# Side-chain swaps in a nanobody against a ureidoglycine aminohydrolase cupin domain

The surface covered by the binder consisted of β-strands and neighbouring loops, with hydrophobic side chains lying among charged and polar ones. It belonged to the target, an (S)-ureidoglycine aminohydrolase cupin domain-containing protein from Pseudomonadota, and the binder was a 125-residue nanobody. All structures and binding effects described here were computed, and none was measured.

Target sequence, possibly a single domain: MQPIHFKLEGDAQFGEAKPLGKPVGVPIAQARLALNEEVPQADIGFWECTVGSFEREIMQAEYSYFLKGAGRFTPVGGETIEFKAGDSMYFSANTHGVWEVDEPVCKTYVIFKDSAQ

Starting binder sequence: QVQLQESGGGLVQAGGSLRLSCTTSGKTHSTYVLSWFRQAPGEEREFVGEIGWNGRYTRYADSVKGRFTISRDNAKNTFYLQMNSLKTEDTAVYYCARYNPLFGYQDTAEGYDPWGQGTQVTVSS

Folding the sequences together gives this model.
Amino acid sequence: MQPIHFKLEGDAQFGEAKPLGKPVGVPIAQARLALNEEVPQADIGFWECTVGSFEREIMQAEYSYFLKGAGRFTPVGGETIEFKAGDSMYFSANTHGVWEVDEPVCKTYVIFKDSAQ
Amino acid sequence: QVQLQESGGGLVQAGGSLRLSCTTSGKTHSTYVLSWFRQAPGEEREFVGEIGWNGRYTRYADSVKGRFTISRDNAKNTFYLQMNSLKTEDTAVYYCARYNPLFGYQDTAEGYDPWGQGTQVTVSS
């Protein structure tokens, strides 16, 4: 039983930057992934995002811990949640909302595969 | 990684039916939400519908609701688009795609990765 060792060492480990799902205004935030591992029950890795605002549909339940950055998340029908480095968040499946990234984010995530409805 | 391949496209008369298949291979554990898109000449890719892992979650574009049905057979690593009551405006290249849980938003192609190569459906009048 060998554990997977996630060691984020630098920029070269990140893939292609892409715009987030549905941008809101400018600047248009870009996201990149590093060290994404697909295990039977979850997707695990690192996610970086530049400054900007965007709508997201979080279809599968997710736990995330913020290594860097700051901003807000406003769920549809809910109250705005301020976040910063050192915070974590749990999103239930089918959480829709708006991200507003004020400082570039890096987070590690666990996305639970069986959770899409 | 996961790989997607469509099949079952062809020529069909208006009012007819056709079933498309999308076979997944590789790391199929990452195929929890799978989607169909289509692209007519000169247009952007348009969402058609999607299905969750256990088949309980489905969602369809208004333009196809009631005519198209998505199903999946996880034992065969395949999901399907059953198209009934076809119209000439359904003519397009049909793509299967995996919803990317880290970028996703249902209205935009940027939220899906990877994609199949596409299969042509032509509906004649």
């Amino acid at each position: 039983m060998q554990p997977i060792h996630f060691k984020l060492e630098g920029d070269a480990q990140f893939g292609e930057a892409k715009p987030l799902g549905k941008p809101v205004g400018v600047p248009i935030a870009q996201a990149r992934l590093a060290l994404n591992e697909e295990v039977p029950q979850a997707d695990i890795g690192f996610w970086e995002c530049t400054v900007g605002s965007f709508e997201r549909e979080i279809m599968q339940a997710e736990y995330s811990y913020f290594l860097k950055g700051a901003g807000r998340f406003t769920p549809v029908g809910g109250e705005t949640i301020e976040f910063k480095a050192g915070d974590s968040m749990y999103f239930s499946a089918n959480t829709h909302g708006v991200w507003e990234v004020d400082e570039p984010v890096c987070k590690t995530y666990v996305i639970f595969k069986d959770s899409a409805q | 990684q996961v790989q997607l391949q469509e099949s079952g496209g062809g020529l069909v008369q208006a009012g007819g039916s056709l079933r498309l298949s999308c076979t997944t291979s590789g790391k199929t554990h990452s195929t929890y939400v799978l989607s169909w898109f289509r692209q007519a000449p000169g247009e952007e890719r348009e969402f058609v519908g999607e299905i969750g892992w256990n088949g309980r979650y489905t969602r369809y574009a208004d333009s196809v609701k009631g005519r198209f049905t998505i199903s999946r057979d996880n034992a065969k690593n395949t999901f399907y688009l059953q198209m009934n009551s076809l119209k000439t405006e359904d003519t397009a290249v049909y793509y299967c795609a995996r919803y990317n849980p880290l970028f996703g938003y249902q209205d935009t192609a940027e939220g899906y990765d990877p994609w199949g190569q596409g299969t042509q459906v032509t509906v004649s009048s």

Residues were numbered sequentially along each chain, without an antibody numbering scheme. The starting binder made most of its contacts through CDR3, its third binding loop. Its Leu102 sat against target Leu33, Trp47, Tyr109 and Ile111, its Phe103 against Lys18, Ala31 and Leu33, and the loop's backbone hydrogen-bonded to target Gly21, Trp47 and Arg56. Each mutant was built on and compared with the working design, meaning the best-ranked sequence up to that point.

Mutant 1. The swap was Y105I, and its predicted effect was a looser hold on the target. Binder Tyr105 in CDR3 had rested against target Lys22, Glu55, Arg56 and Glu57 and hydrogen-bonded to Glu55. Isoleucine lacks both the broad ring and the hydroxyl, which may have mattered on this charged patch, but the mutant could not be placed reliably on the target. The starting sequence remained the working design.

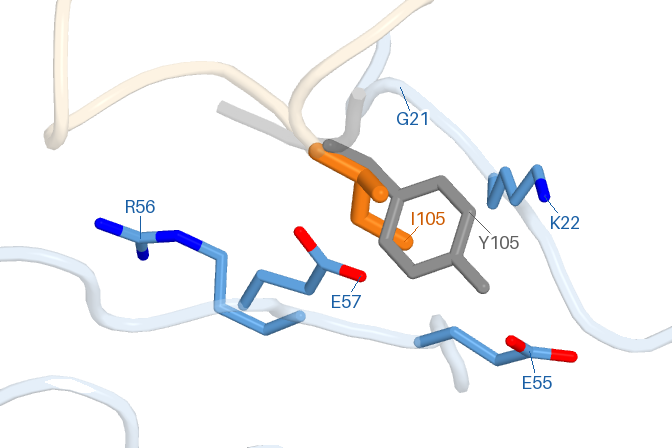
Y105I near target Lys22, Glu55, Arg56 and Glu57, with the old side chain in gray, the new one in orange and target residues in blue. Only one of the repeated predictions is pictured each time, with dashes for its possible hydrogen bonds; the description keeps to bonds found in a majority of the models.

Mutant 2. With Y99T and Y105N, predicted binding held about steady. In CDR3, Tyr99 had touched target Met59 and hydrogen-bonded to the Glu57 backbone, whereas Thr99 made no lasting contact. Binder Asn105 gave up the contacts of Tyr105 but bonded to that same backbone. The binder also shifted, bringing its Thr31 against target Asp43 and Gln60, so gains may have offset losses. Neither swap was kept.

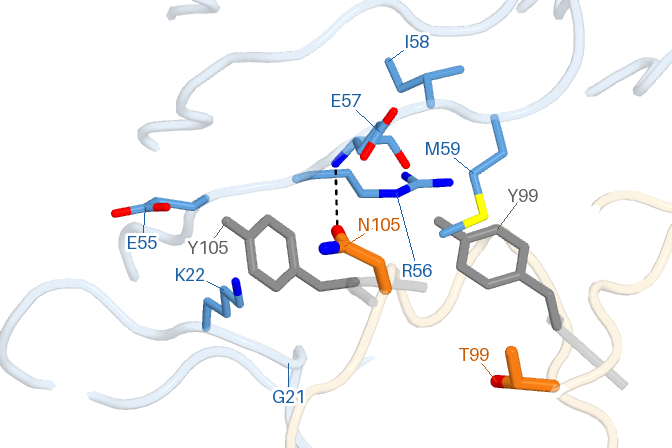
Y99T and Y105N with target Lys22 and the stretch from Glu55 to Met59.

Mutant 3. Y105I together with D107P was predicted to be an improvement. In CDR3, Ile105 touched only target Glu57, while Pro107 settled against target Gly21, where Asp107 had made no stable contact. The binder moved: its Thr31 hydrogen-bonded to target Asp43 and its Trp53 met Gln60, while its Tyr99 lost its grip on Glu57 and Met59. Comparison with mutant 1 pointed to the proline, which may have stiffened the loop in a shape that accommodated isoleucine. Both swaps entered the working design.

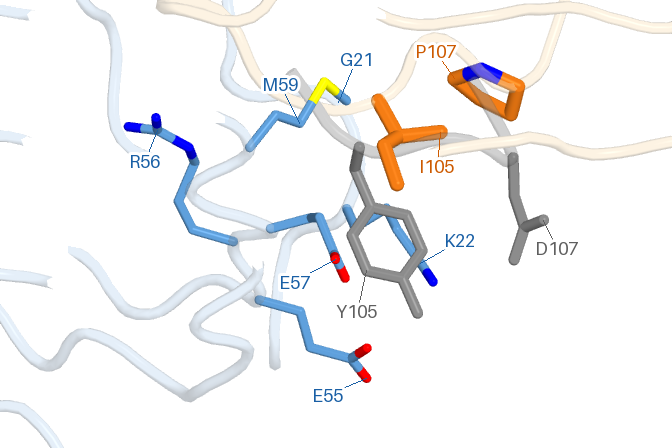
Y105I and D107P with target Gly21, Lys22, Glu57 and Met59.

Mutant 4. The binder bearing W53Y and P107D fell far short of the working design in the predictions. Trp53 in CDR2 had lain against target Gln60 and Lys113, and binder Pro107 against Gly21; the mutant gave no dependable complex. Restoring aspartate recreated the CDR3 of mutant 1, a plausible cause, although the effect of the smaller ring at position 53 could not be separated from it. Both swaps were dropped.

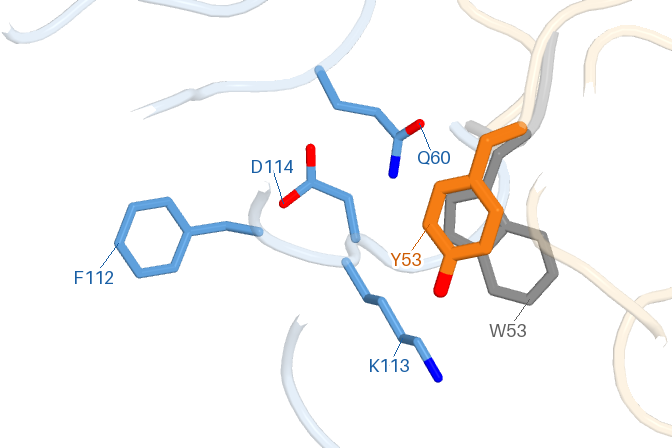
W53Y, laid onto the earlier design's pose, near target Gln60, Phe112, Lys113 and Asp114.

Mutant 5. The swap was V33Y, and the modelled hold on the target became looser. Val33 in CDR1 had fitted against target Met59, whereas tyrosine only grazed Met59 and Gln60. Binder Pro101 also lost its contact with Met59, and binder Thr31 its hydrogen bond to Asp43, although binder Ser30 gained contact with Glu38. The ring was probably too bulky for a place that suited a compact hydrophobic group. Valine was retained.

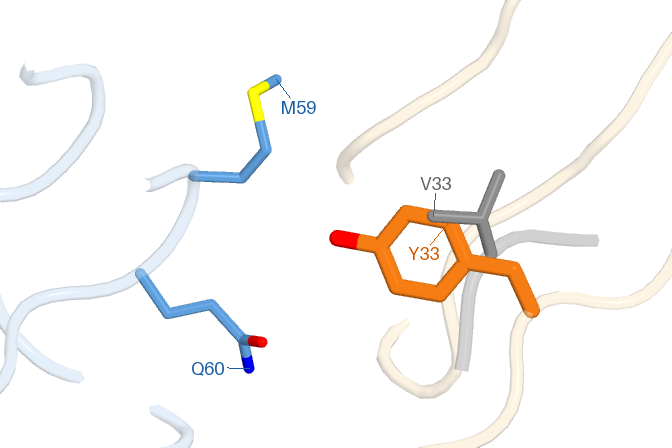
V33Y beside target Met59 and Gln60.

Mutant 6. With F103W, predicted binding improved. Tryptophan preserved this CDR3 position's contacts with target Lys18, Ala31 and Leu33 and its backbone hydrogen bond with Gly21. It added packing against target Arg32 and hydrogen bonding to the backbone at Lys18 and Ala31; elsewhere, binder Asn54 bonded to target Gln60. The indole offers a larger face than phenylalanine and an NH donor, and both probably suited a site combining nonpolar surface with accessible backbone. The swap was carried forward.

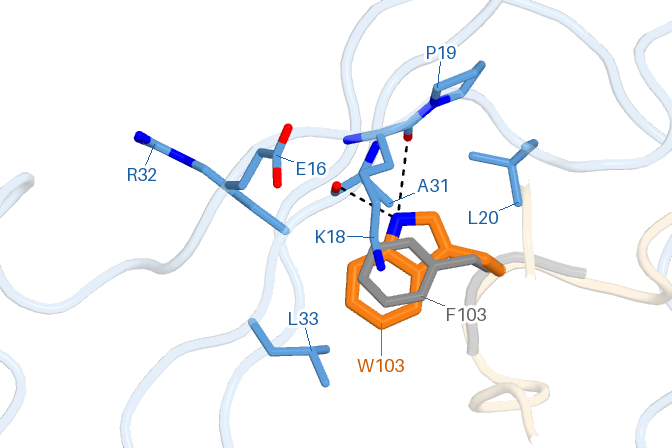
F103W among target Lys18, Ala31, Arg32 and Leu33.

Mutant 7. T28I combined with W53F was a predicted setback. Position 28 in CDR1 only brushed target Glu38 with either side chain. Binder Phe53, however, scarcely reached target Gln60 and Lys113, against which tryptophan had packed, and binder Asn54 lost its bond to Gln60. The smaller ring was the likelier cause, though neither swap was tested alone. Neither was kept.

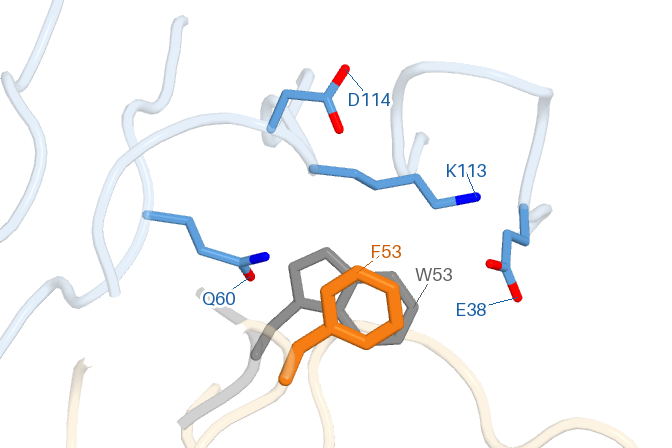
W53F with target Glu38, Gln60, Lys113 and Asp114.

Mutant 8. The binder bearing R56S was predicted to underperform the working design. The binder's Arg56, in CDR2, had made glancing contact with target Asn94, and serine made none that persisted. Binder Asn54 lost its bond to target Gln60, while binder His29 gained contacts with Asn36, Glu38 and Asp43. These mixed changes did not clearly explain the result. Arginine stayed.

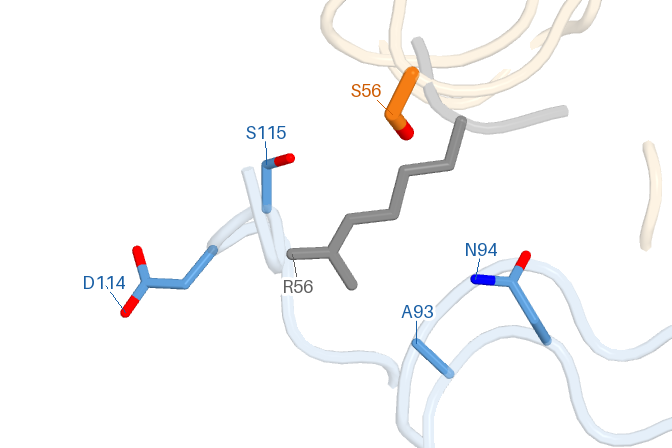
R56S near target Ala93, Asn94, Asp114 and Ser115.

Mutant 9. The swap was Y57D, and the computed hold was looser. Tyr57 in CDR2 had leaned on target Met59, a contact that aspartate did not maintain. Binder His29 and Asn54 changed their contacts as in mutant 8. A short, charged side chain was presumably a poor substitute for an aromatic ring beside the nonpolar methionine. The swap was set aside.

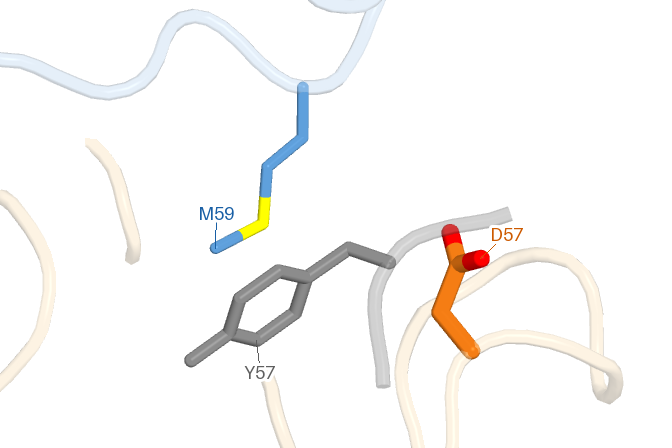
Y57D beside target Met59.

Mutant 10. With Y57T and Y99M, predicted binding weakened greatly. Both binder tyrosines had adjoined target Met59, Tyr57 closely and Tyr99 by now only marginally, and no reliable arrangement emerged for the mutant. Removing both rings may have stripped too much cover from the methionine, but the share of each swap was unresolved. The working design was unchanged.

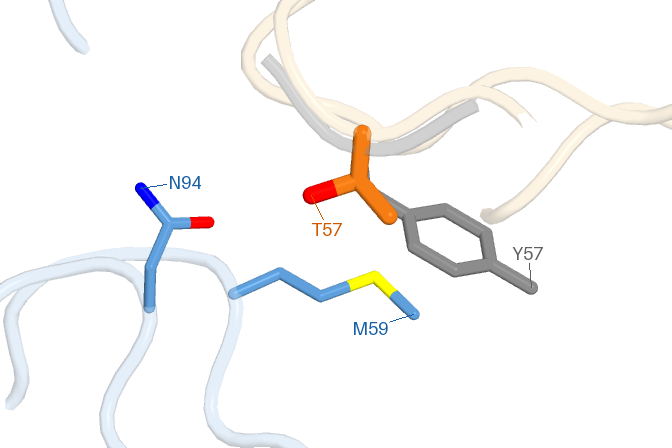
Y57T, superimposed on the earlier design's pose, with target Met59 and Asn94.

Mutant 11. K27F was predicted to be a large setback. Lys27 in CDR1 had no persistent contact with the target, and the mutant could not be positioned with confidence, so contacts offered no explanation. A hydrophobic ring in place of a flexible, charged side chain might have altered the loop's shape. Lysine was retained.

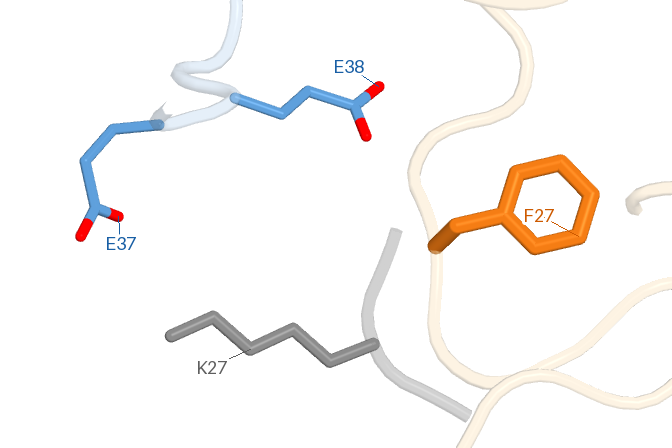
K27F, laid onto the earlier design's pose, near target Glu37 and Glu38.

Mutant 12. The binder bearing S30H performed far below the working design in the modelling. Ser30 in CDR1 had lightly touched target Glu38 and Asp43, and the histidine mutant yielded no trustworthy complex. There may have been room at this position only for a small side chain. The swap was discarded.

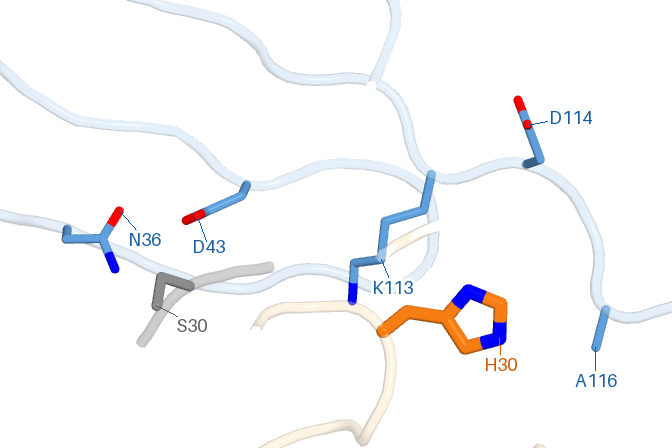
S30H, superimposed on the earlier design's pose, near target Asn36, Asp43, Lys113 and Asp114.

Mutant 13. The swap was H29L, and the expected hold on the target was far looser. His29 in CDR1 had only skimmed target Asn36 and Glu38 in the working design, but had hydrogen-bonded to Asn36 and Asp43 in mutants 8 and 9. A leucine side chain cannot form such bonds and probably suited this polar, acidic patch poorly, although the mutant's placement was too uncertain to confirm this. Histidine stayed.

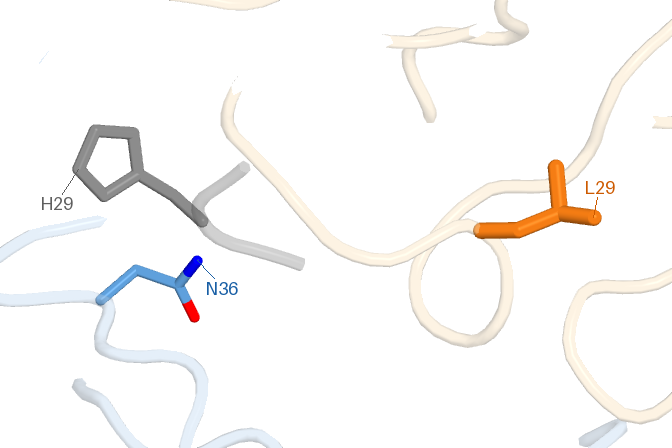
H29L, laid onto the earlier design's pose, beside target Asn36.

Mutant 14. With S30N and G104V, modelled binding weakened sharply. Binder Ser30 had made slight contact with target Glu38 and Asp43, as had Gly104 in CDR3 with target Leu20 and Arg56. No dependable structure was obtained for the mutant complex. Both swaps added bulk, and valine also disfavours backbone angles open to glycine, so either could have been responsible. Both were dropped.

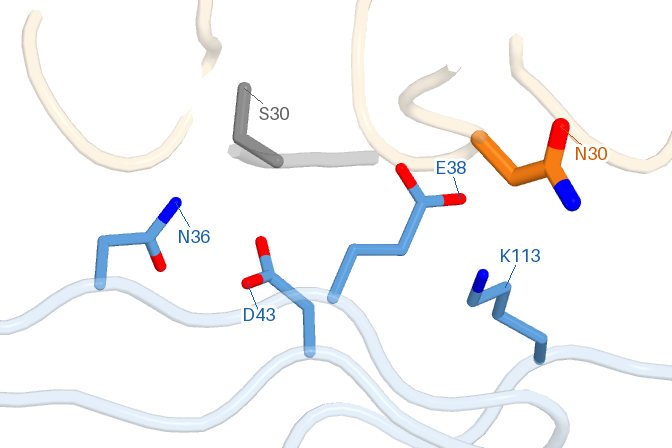
S30N, superimposed on the earlier design's pose, near target Asn36, Glu38, Asp43 and Lys113.

Mutant 15. H29T together with W103I was a severe predicted setback. Isoleucine removed the binder indole that had spread over target Lys18, Ala31, Arg32 and Leu33, while threonine shortened the side chain facing Asn36 and Glu38. The new contacts could not be established. Mutants 6 and 13 had shown both positions to be sensitive, so the loss could not be assigned to either alone. Neither swap was kept.

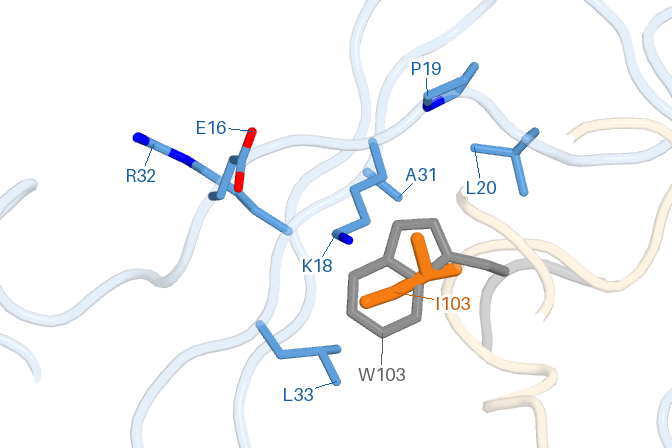
W103I with target Lys18, Ala31, Arg32 and Leu33.

Mutant 16. The binder bearing P101S was predicted to outperform the working design. Ser101 in CDR3 kept proline's contact with target Met59 and restored a backbone hydrogen bond to target Arg56 that Pro101 had made in the starting design. Binder His29 engaged target Asn36, Glu37 and Glu38, while binder Asn54 lost its bond to Gln60. Similar His29 and Asn54 changes had accompanied poorer mutants, so a freer backbone able to reach Arg56 was the more plausible explanation. The swap joined the working design.

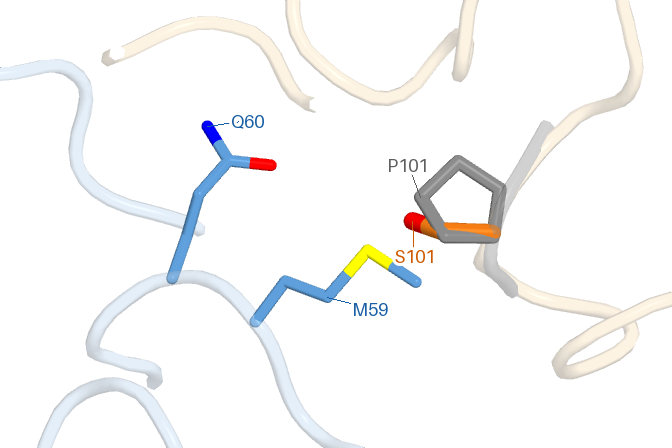
P101S beside target Met59 and Gln60.

Mutant 17. The swaps were R56L and Y57F, and the predicted hold was neither appreciably tighter nor looser. In CDR2, Phe57 lay against target Met59 as tyrosine had, suggesting that the ring mattered more than the hydroxyl. Binder Leu56 grazed target Ala93, Asn94 and Ser115, retaining a reach that serine had lacked in mutant 8. Binder His29 lost its bond to target Asn36. The swaps were not adopted.

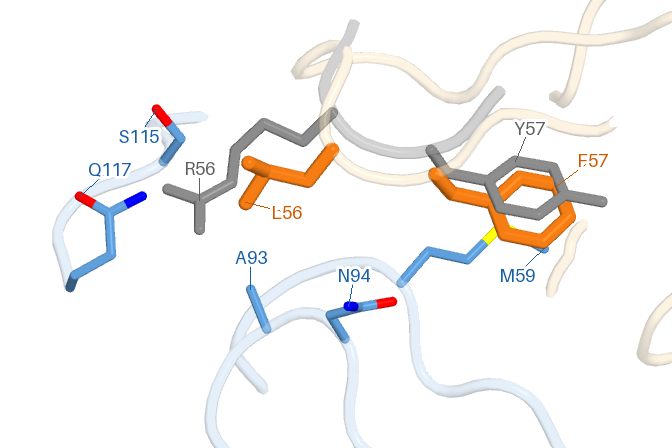
R56L and Y57F with target Met59, Ala93, Asn94 and Ser115.

The best design overall was mutant 16, carrying P101S, F103W, Y105I and D107P. It ranked far above the starting design in predicted binding, and its interface was modelled with confidence.

Final binder sequence: QVQLQESGGGLVQAGGSLRLSCTTSGKTHSTYVLSWFRQAPGEEREFVGEIGWNGRYTRYADSVKGRFTISRDNAKNTFYLQMNSLKTEDTAVYYCARYNSLWGIQPTAEGYDPWGQGTQVTVSS

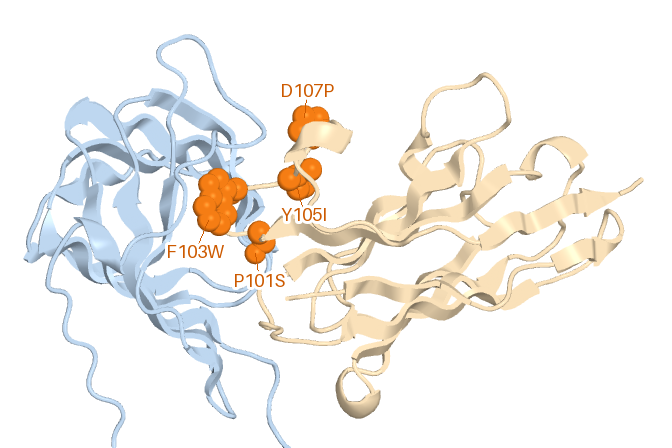
The whole final complex, with the target in pale blue, the binder in pale orange and side chains differing from the start as orange spheres.

Taken together, the predictions favored a hydrophobic anchor in CDR3. Binder Leu102, which was never varied, met target Leu33, Trp47, Tyr109 and Ile111, and Trp103 supplied both a broad ring and hydrogen bonding to the target backbone. Around this anchor they favored serine at binder position 101 and proline at 107, with isoleucine at 105 faring well only alongside that proline. Target Met59 was best covered by a compact valine at binder position 33 and an aromatic ring at 57, and target Lys113 by tryptophan at 53. The acidic patch around target Glu38 and Asp43 was matched by the binder's polar His29, Ser30 and Thr31.

The predictions argued against added bulk at binder positions 30 and 33, phenylalanine at 27, leucine at 29, serine at 56 and aspartate at 57. Smaller rings at 53, isoleucine at 103 and valine at 104 also fared poorly, though each was tested only with a second swap. Some of the largest predicted losses came from CDR1 residues that hardly touched the target, so sparse contact did not mark a position as free to change.